# Side-chain substitutions in a minibinder against a flavodoxin-like domain

The site posed the problem of matching charged side chains, hydrophobic groups and loop backbone within a single surface. It belonged to a flavodoxin-like domain-containing protein from Actinomycetota and was approached by an 84-residue minibinder. All structures and binding effects were computed, and none was tested experimentally.

Target sequence: MKGLVVYYSKYGNGKIIAEAIASGLRETGHDIAVSDVGEKDTGPDFDFIVVGSPTRAGRMMGSVKRFIGRELKQAAWKGKKFIAFGTGFRPKGSGKFDQMGAKSAEKVYDAIRKAGLEPMMEAQKFFVKDMQGPLEEGEQERAVELGRSVGRLIRTG

Starting binder sequence: GSKRLTRRQRRELRRLIRQMRRLAERGYPVGSPEVQALVAQAERVAKDNEIMQNALAEMQMSPNLKDAVDFLADVVDEIAREQQ

Modelled complex:
Amino acid sequence: MKGLVVYYSKYGNGKIIAEAIASGLRETGHDIAVSDVGEKDTGPDFDFIVVGSPTRAGRMMGSVKRFIGRELKQAAWKGKKFIAFGTGFRPKGSGKFDQMGAKSAEKVYDAIRKAGLEPMMEAQKFFVKDMQGPLEEGEQERAVELGRSVGRLIRTG
Amino acid sequence: GSKRLTRRQRRELRRLIRQMRRLAERGYPVGSPEVQALVAQAERVAKDNEIMQNALAEMQMSPNLKDAVDFLADVVDEIAREQQ
Repeated sequence: MKGLVVYYSKYGNGKIIAEAIASGLRETGHDIAVSDVGEKDTGPDFDFIVVGSPTRAGRMMGSVKRFIGRELKQAAWKGKKFIAFGTGFRPKGSGKFDQMGAKSAEKVYDAIRKAGLEPMMEAQKFFVKDMQGPLEEGEQERAVELGRSVGRLIRTG
Repeated sequence: GSKRLTRRQRRELRRLIRQMRRLAERGYPVGSPEVQALVAQAERVAKDNEIMQNALAEMQMSPNLKDAVDFLADVVDEIAREQQ
């Protein structure tokens, strides 16, 4: 299948995750384009999309929100499958503040679903050690395995 | 509204952020009384701004005050850009 991975990344963490997911998908035989949200002509030729954003003040980045609202609401995307991911802090306790970590994943998920696409899975969260990174150990590898698992699934379907 | 900051609020928030940065340079942790007093002031300055309230809550999760301060500065700048 042909897939598009779109991300925004200020500190590089989201790019590492986006490229890792794409690597896993490619290993399973899919043609994957990876693009920064600011540089993307999405065209109508993709079978599915992966969209990711860092978490900022409990929200997705405005550039990602605008991309979804402008590009993914177009008719060519209606009913196509998506994966949403976000980067942010791992919850450390049960406090209200801990529930805000990596919440962009859910915001991206909700926005794309409202645009008329169908989710492949629940929103995916990848964790950072601090606001500028780096990723927690194993997160890049977990993203590669996500791509492999999805790629195997959509090959057999 | 809840996504906007006045020029006065931006100026005051930037002043408080500069004070937090000076404490960061001196090795103060996010949880220190000195930093928390500045956080409380920022909460009052931006009491009606949901984005700033969320950002001030989110910085509490950071183990590194310098990174938390850079994050707050970025949020203030992002709100200002989005208001234009």

Mutations refer to the binder, and contact partners to the target. Each mutant was built from and compared with the working design, the best obtained up to that point.

1. Glutamate 58, in helix 3, was changed to asparagine. It had hydrogen-bonded to the backbone of target Ala57 and Gly58. The mutant was predicted to underperform the working design. No reliable pose emerged, perhaps because the shorter, neutral side chain could not maintain those bonds.

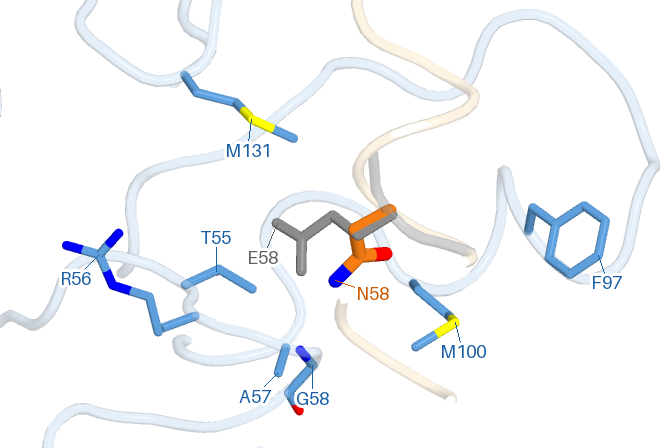
Glutamate 58 to asparagine, overlaid on the earlier pose near Ala57 and Gly58, with the old side chain gray, the new one orange and target residues blue. In every panel, a dashed line is a polar contact in that particular model; the text follows the consensus of the predictions, so the two can differ.

2. The same backbone-binding glutamate 58 was changed to glycine. This brought a predicted decline in binding. The binder could not be placed with confidence; glycine offers no side-chain hydrogen bonds and tends to destabilize helices.

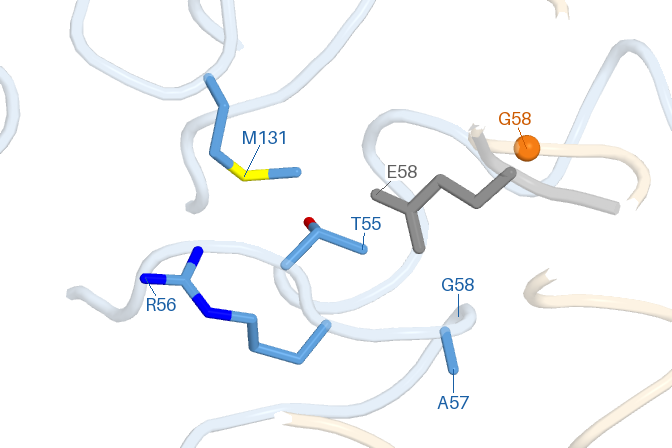
Glutamate 58 to glycine, near target Ala57 and Gly58.

3. Four mutations were combined: isoleucine 51 to methionine, asparagine 64 to histidine, aspartate 70 to alanine and aspartate 74 to valine. Ile51 had rested against Arg59, Asn64 had grazed Asp130, and Asp70 had hydrogen-bonded to Gln132. Asp74 had formed salt bridges with Lys10 and Arg56 and a hydrogen bond with Tyr11. The set probably impaired modeled binding. Its pose was uncertain, and although removing Asp74 was a plausible cause, no mutation was isolated.

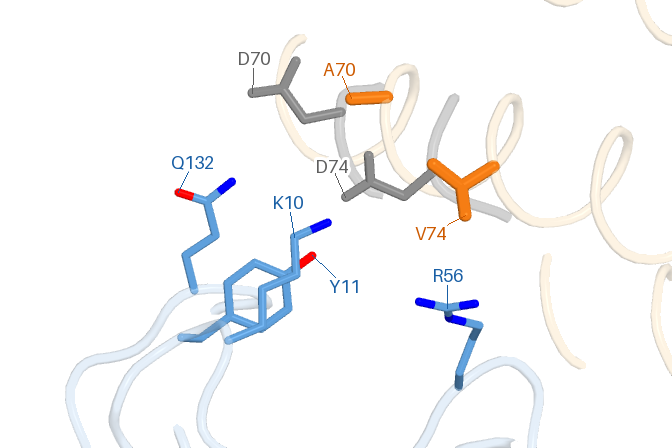
Aspartate 74 to valine and aspartate 70 to alanine, with target Lys10, Tyr11, Arg56 and Gln132.

4. Valine 75, which lay against Arg56 from helix 4, was changed to alanine. There was reason to expect weaker binding. No dependable pose was found, possibly because alanine supplied less nonpolar surface to this region.

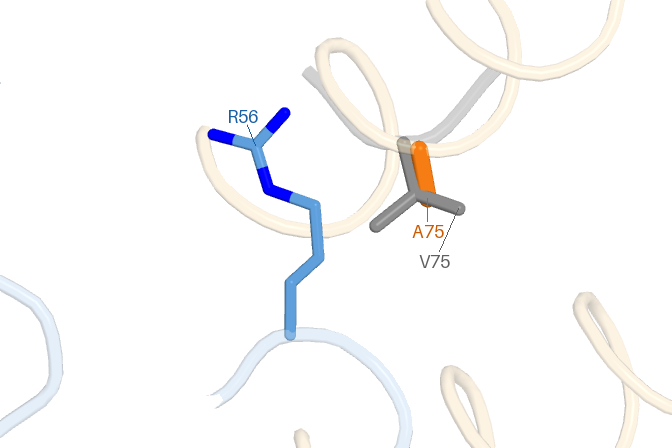
Valine 75 to alanine, beside target Arg56.

5. Phenylalanine 71, in helix 4 against Arg56 and Met131, was changed to aspartate. On assessment, predicted binding fell below that of the working design. The docking was unresolved; a carboxylate may have been poorly tolerated beside methionine and the binder's own acidic residues.

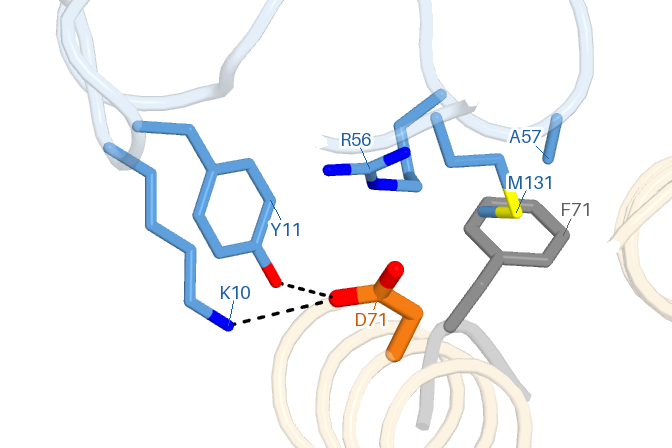
Phenylalanine 71 to aspartate, near target Arg56 and Met131.

6. Alanine 68, in helix 4 and only marginally in contact with Met131, was changed to leucine. Introducing it lowered predicted binding. The model settled on no clear pose, suggesting that there was little room for extra bulk.

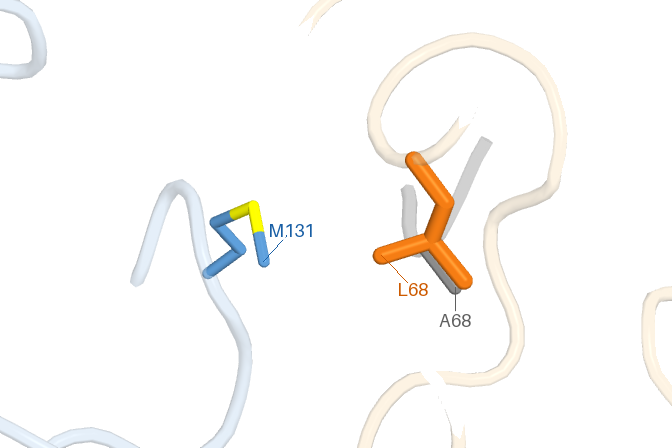
Alanine 68 to leucine, beside target Met131.

7. Glutamate 58, the partner of the Ala57 and Gly58 backbone, was changed to phenylalanine. This probably weakened the modeled interaction. No trustworthy pose resulted. Like asparagine and glycine, the ring presumably could not substitute for a long side chain ending in a carboxylate.

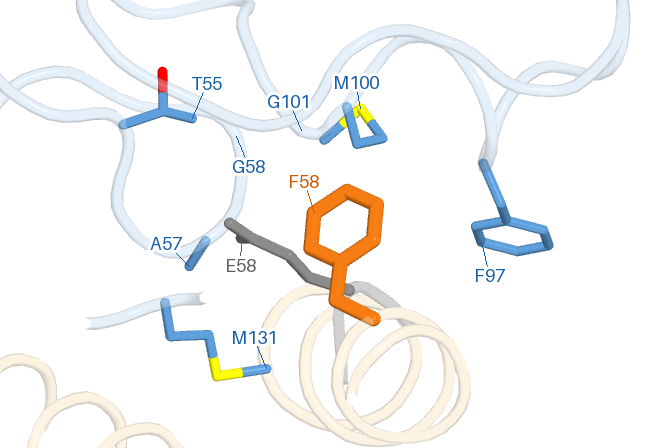
Glutamate 58 to phenylalanine, near target Ala57, Gly58 and Met100.

8. Arginine 44, in helix 2 and without a persistent target contact, was changed to lysine. Binding was expected to be neither stronger nor weaker. Lysine kept the charge and also stayed clear of the target. Binder Val75 lost contact with Arg56 at no evident cost.

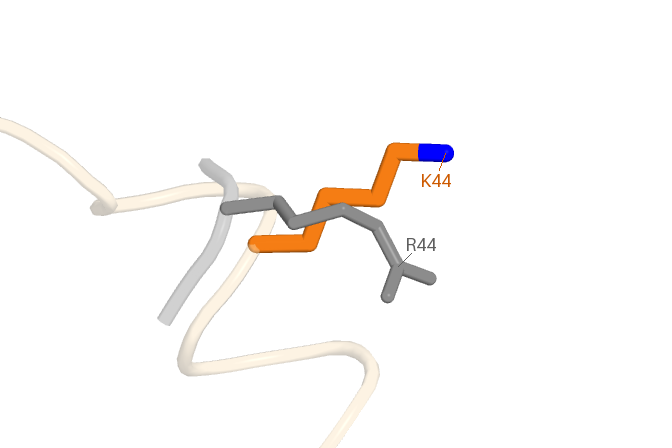
Arginine 44 to lysine, with no target residue close enough to draw.

9. Phenylalanine 71, the neighbor of Arg56 and Met131, was changed to asparagine. The mutant was predicted to outperform the working design by a wide margin and replaced it. Asn71 kept both contacts. Binder Glu58 now touched Arg56, Val75 touched Ala57 and Glu82 formed a salt bridge with Arg59, while Ser62 lost its packing against Met131. A smaller side chain may have let the helices seat better, provided that, unlike aspartate, it was neutral.

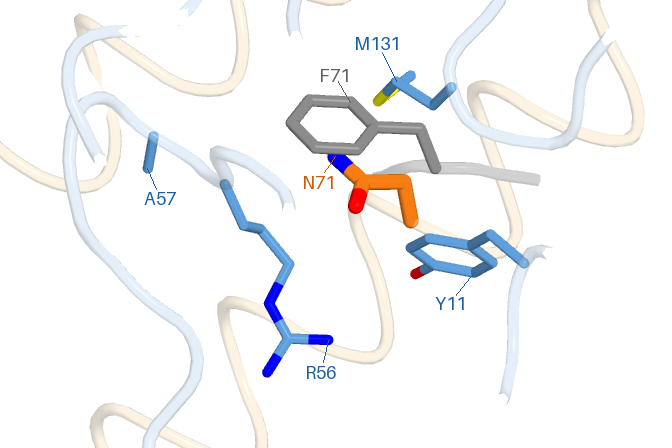
Phenylalanine 71 to asparagine, with target Tyr11, Arg56 and Met131.

10. Glutamate 82, paired with Arg59 from the end of helix 4, was changed to asparagine. The result was a large predicted decline in binding. Asn82 held no steady contact, and the Glu58–Arg56 and Val75–Ala57 contacts also disappeared. The salt bridge had probably helped to seat the wider interface.

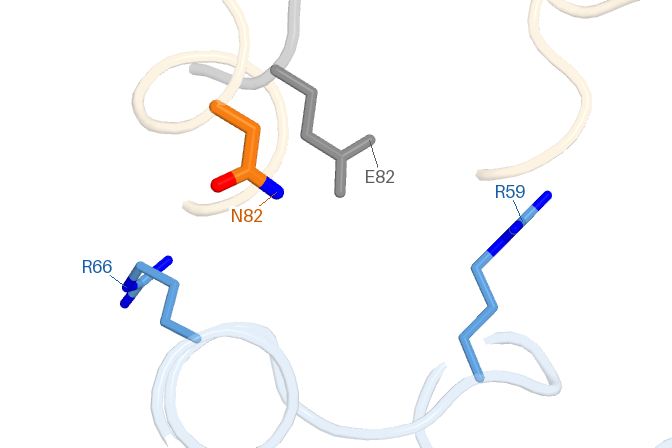
Glutamate 82 to asparagine, near target Arg59 and Arg66.

11. Aspartate 67, in helix 4, was changed to tyrosine. It had touched Gln132 and lain close to the similarly charged Asp130. The mutation probably improved modeled binding and was carried forward. Tyr67 lay against both residues. Binder Asn64 gained a backbone hydrogen bond to Asp130, Asp70 bonded to Gln132 and Ser62 regained Met131, although Glu58 lost a contact with Phe89. Relief of charge repulsion was a likely explanation.

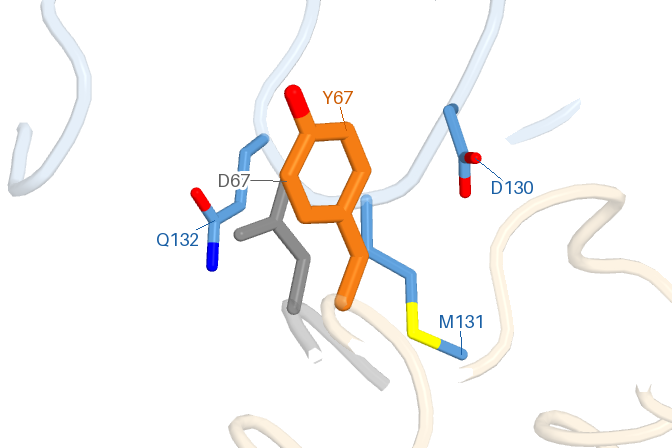
Aspartate 67 to tyrosine, with target Asp130, Met131 and Gln132.

12. Glutamate 50, in helix 3 with no lasting target contact, was changed to aspartate. There was reason to expect essentially unchanged binding. Asp50 likewise found no partner, and the loss of binder Glu58's contact with Arg56 appeared harmless.

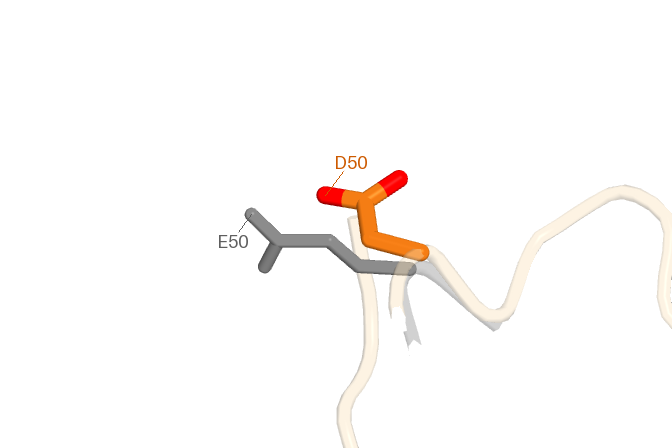
Glutamate 50 to aspartate, with no target residue in drawing range.

13. Tyrosine 67, lying against Asp130 and Gln132, was changed to glutamine. The mutant was predicted to perform like the working design, which was retained. Gln67 kept both contacts and hydrogen-bonded to the backbone of Met131 and Gln132. The position therefore seemed to need a neutral side chain more than an aromatic one.

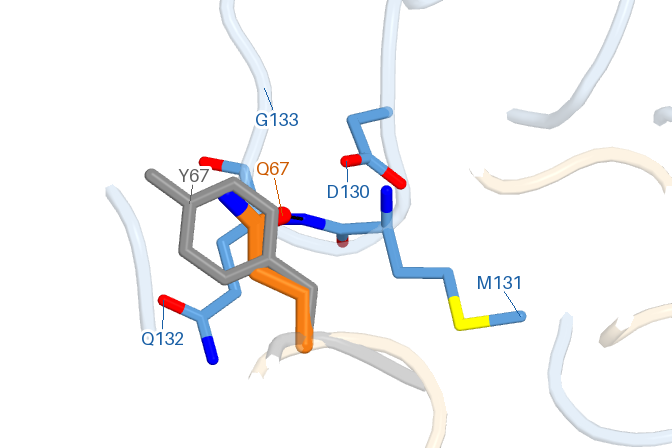
Tyrosine 67 to glutamine, with target Asp130, Met131 and Gln132.

14. Four mutations were combined: aspartate 48 to glutamate, asparagine 54 to aspartate, proline 63 to lysine and arginine 81 to tyrosine. Asp48 had lacked a stable partner, Asn54 had touched Ala57 and Met100, Pro63 had touched Asp130, and Arg81 had lain near the likewise positive Arg56. Their introduction improved predicted binding, and all were carried forward. Glu48 remained unengaged, Asp54 kept Ala57 and paired with Arg59, Lys63 made a backbone hydrogen bond to Asp130, and Tyr81 rested on Arg66. Binder Glu78 switched from Arg56 to Arg66, Tyr67 exchanged Asp130 for Tyr11, and Asp70 lost its bond to Gln132. Better charge matching may have contributed, but no single mutation could be credited.

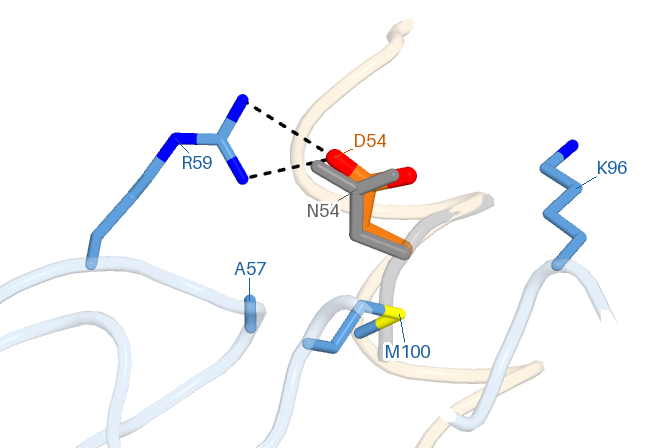
Asparagine 54 to aspartate, with target Ala57, Arg59 and Met100.

15. Isoleucine 51 to valine, alanine 55 to leucine, glutamate 58 to methionine and glutamate 78 to glutamine were applied together. Ile51 had touched Arg59, Ala55 had brushed Ala57, and Glu78 had paired with Arg66. Glu58 had contacted Arg56 and Met131 and bonded to the Ala57 backbone. The combination probably impaired modeled binding severely. No credible pose remained; removing two engaged carboxylates was one possible, unisolated cause.

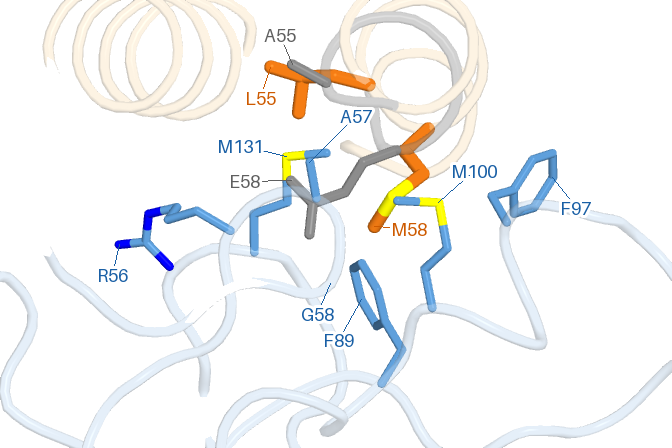
Glutamate 58 to methionine and alanine 55 to leucine, near target Arg56, Ala57 and Met131.

16. Alanine 57 to glycine, glutamate 58 to phenylalanine, glutamate 78 to threonine and glutamate 82 to arginine were applied together. Binder Ala57 had touched Phe97, Glu58 had engaged Arg56, Met131 and the target's Ala57 backbone, and Glu78 and Glu82 had both paired with Arg66. Much weaker binding was expected. Phe58 contacted a broad patch including Phe89, Met100 and Met131, and binder Asp54 gained a salt bridge with Lys96. However, Gly57 only skimmed Phe97, Thr78 and Arg82 had no steady partners, and Tyr81 left Arg66. Added hydrophobic contact apparently could not offset the combined losses.

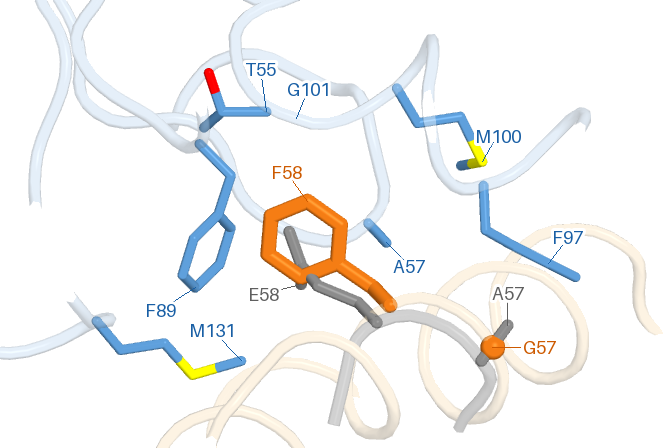
Glutamate 58 to phenylalanine and alanine 57 to glycine, with target Phe89, Phe97, Met100 and Met131.

17. Methionine 61, in helix 3 against Phe89 and Phe97, was changed to glutamine. The mutant was predicted to match the working design and was not adopted. Gln61 kept Phe89 and hydrogen-bonded to the Phe97 backbone. Binder Asn71 gained hydrogen bonds to Tyr11 and Arg56, while Asn64 lost its bond to Asp130 and Val75 left Arg56. These exchanges may have canceled out.

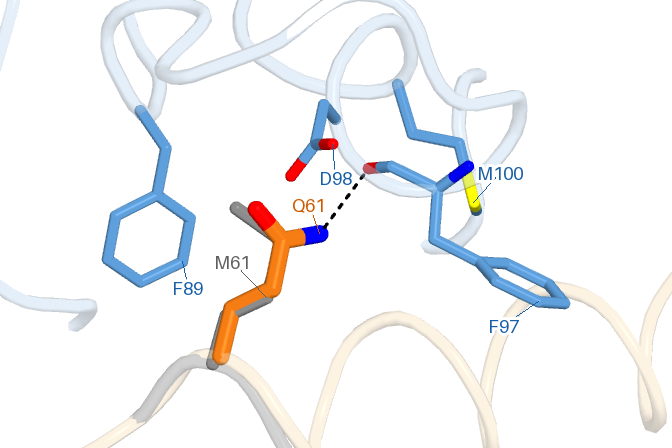
Methionine 61 to glutamine, with target Phe89 and Phe97.

The best design was mutant 14, which carried Glu48, Asp54, Lys63, Tyr67, Asn71 and Tyr81. Its interface was modeled with confidence, and its predicted binding far exceeded that of the starting binder.

Final binder sequence: GSKRLTRRQRRELRRLIRQMRRLAERGYPVGSPEVQALVAQAERVAKENEIMQDALAEMQMSKNLKYAVDNLADVVDEIAYEQQ

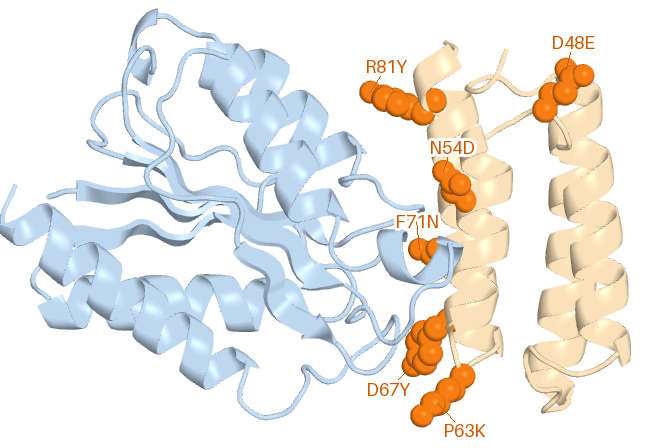
The final complex, with the target pale blue, the binder pale orange and side chains differing from the start as orange spheres.

Overall, the predictions favored binder carboxylates facing the target's basic residues: Asp54 at Arg59, Asp74 at Lys10 and Arg56, and Glu78 and Glu82 at Arg66. Of these, only Glu82 was tested alone. They also favored glutamate at 58, bonded to the target's Ala57 backbone, a small neutral amide at 71, and neutral tyrosine or glutamine at 67. Methionine or glutamine suited position 61 beside Phe89 and Phe97, while binder residues 62 to 64 hydrogen-bonded to Asp130 in the final model. The features to avoid were negative charge at 67 or 71, replacement of Glu58 or Glu82, and, as tested in the starting design, leucine at 68 or alanine at 75.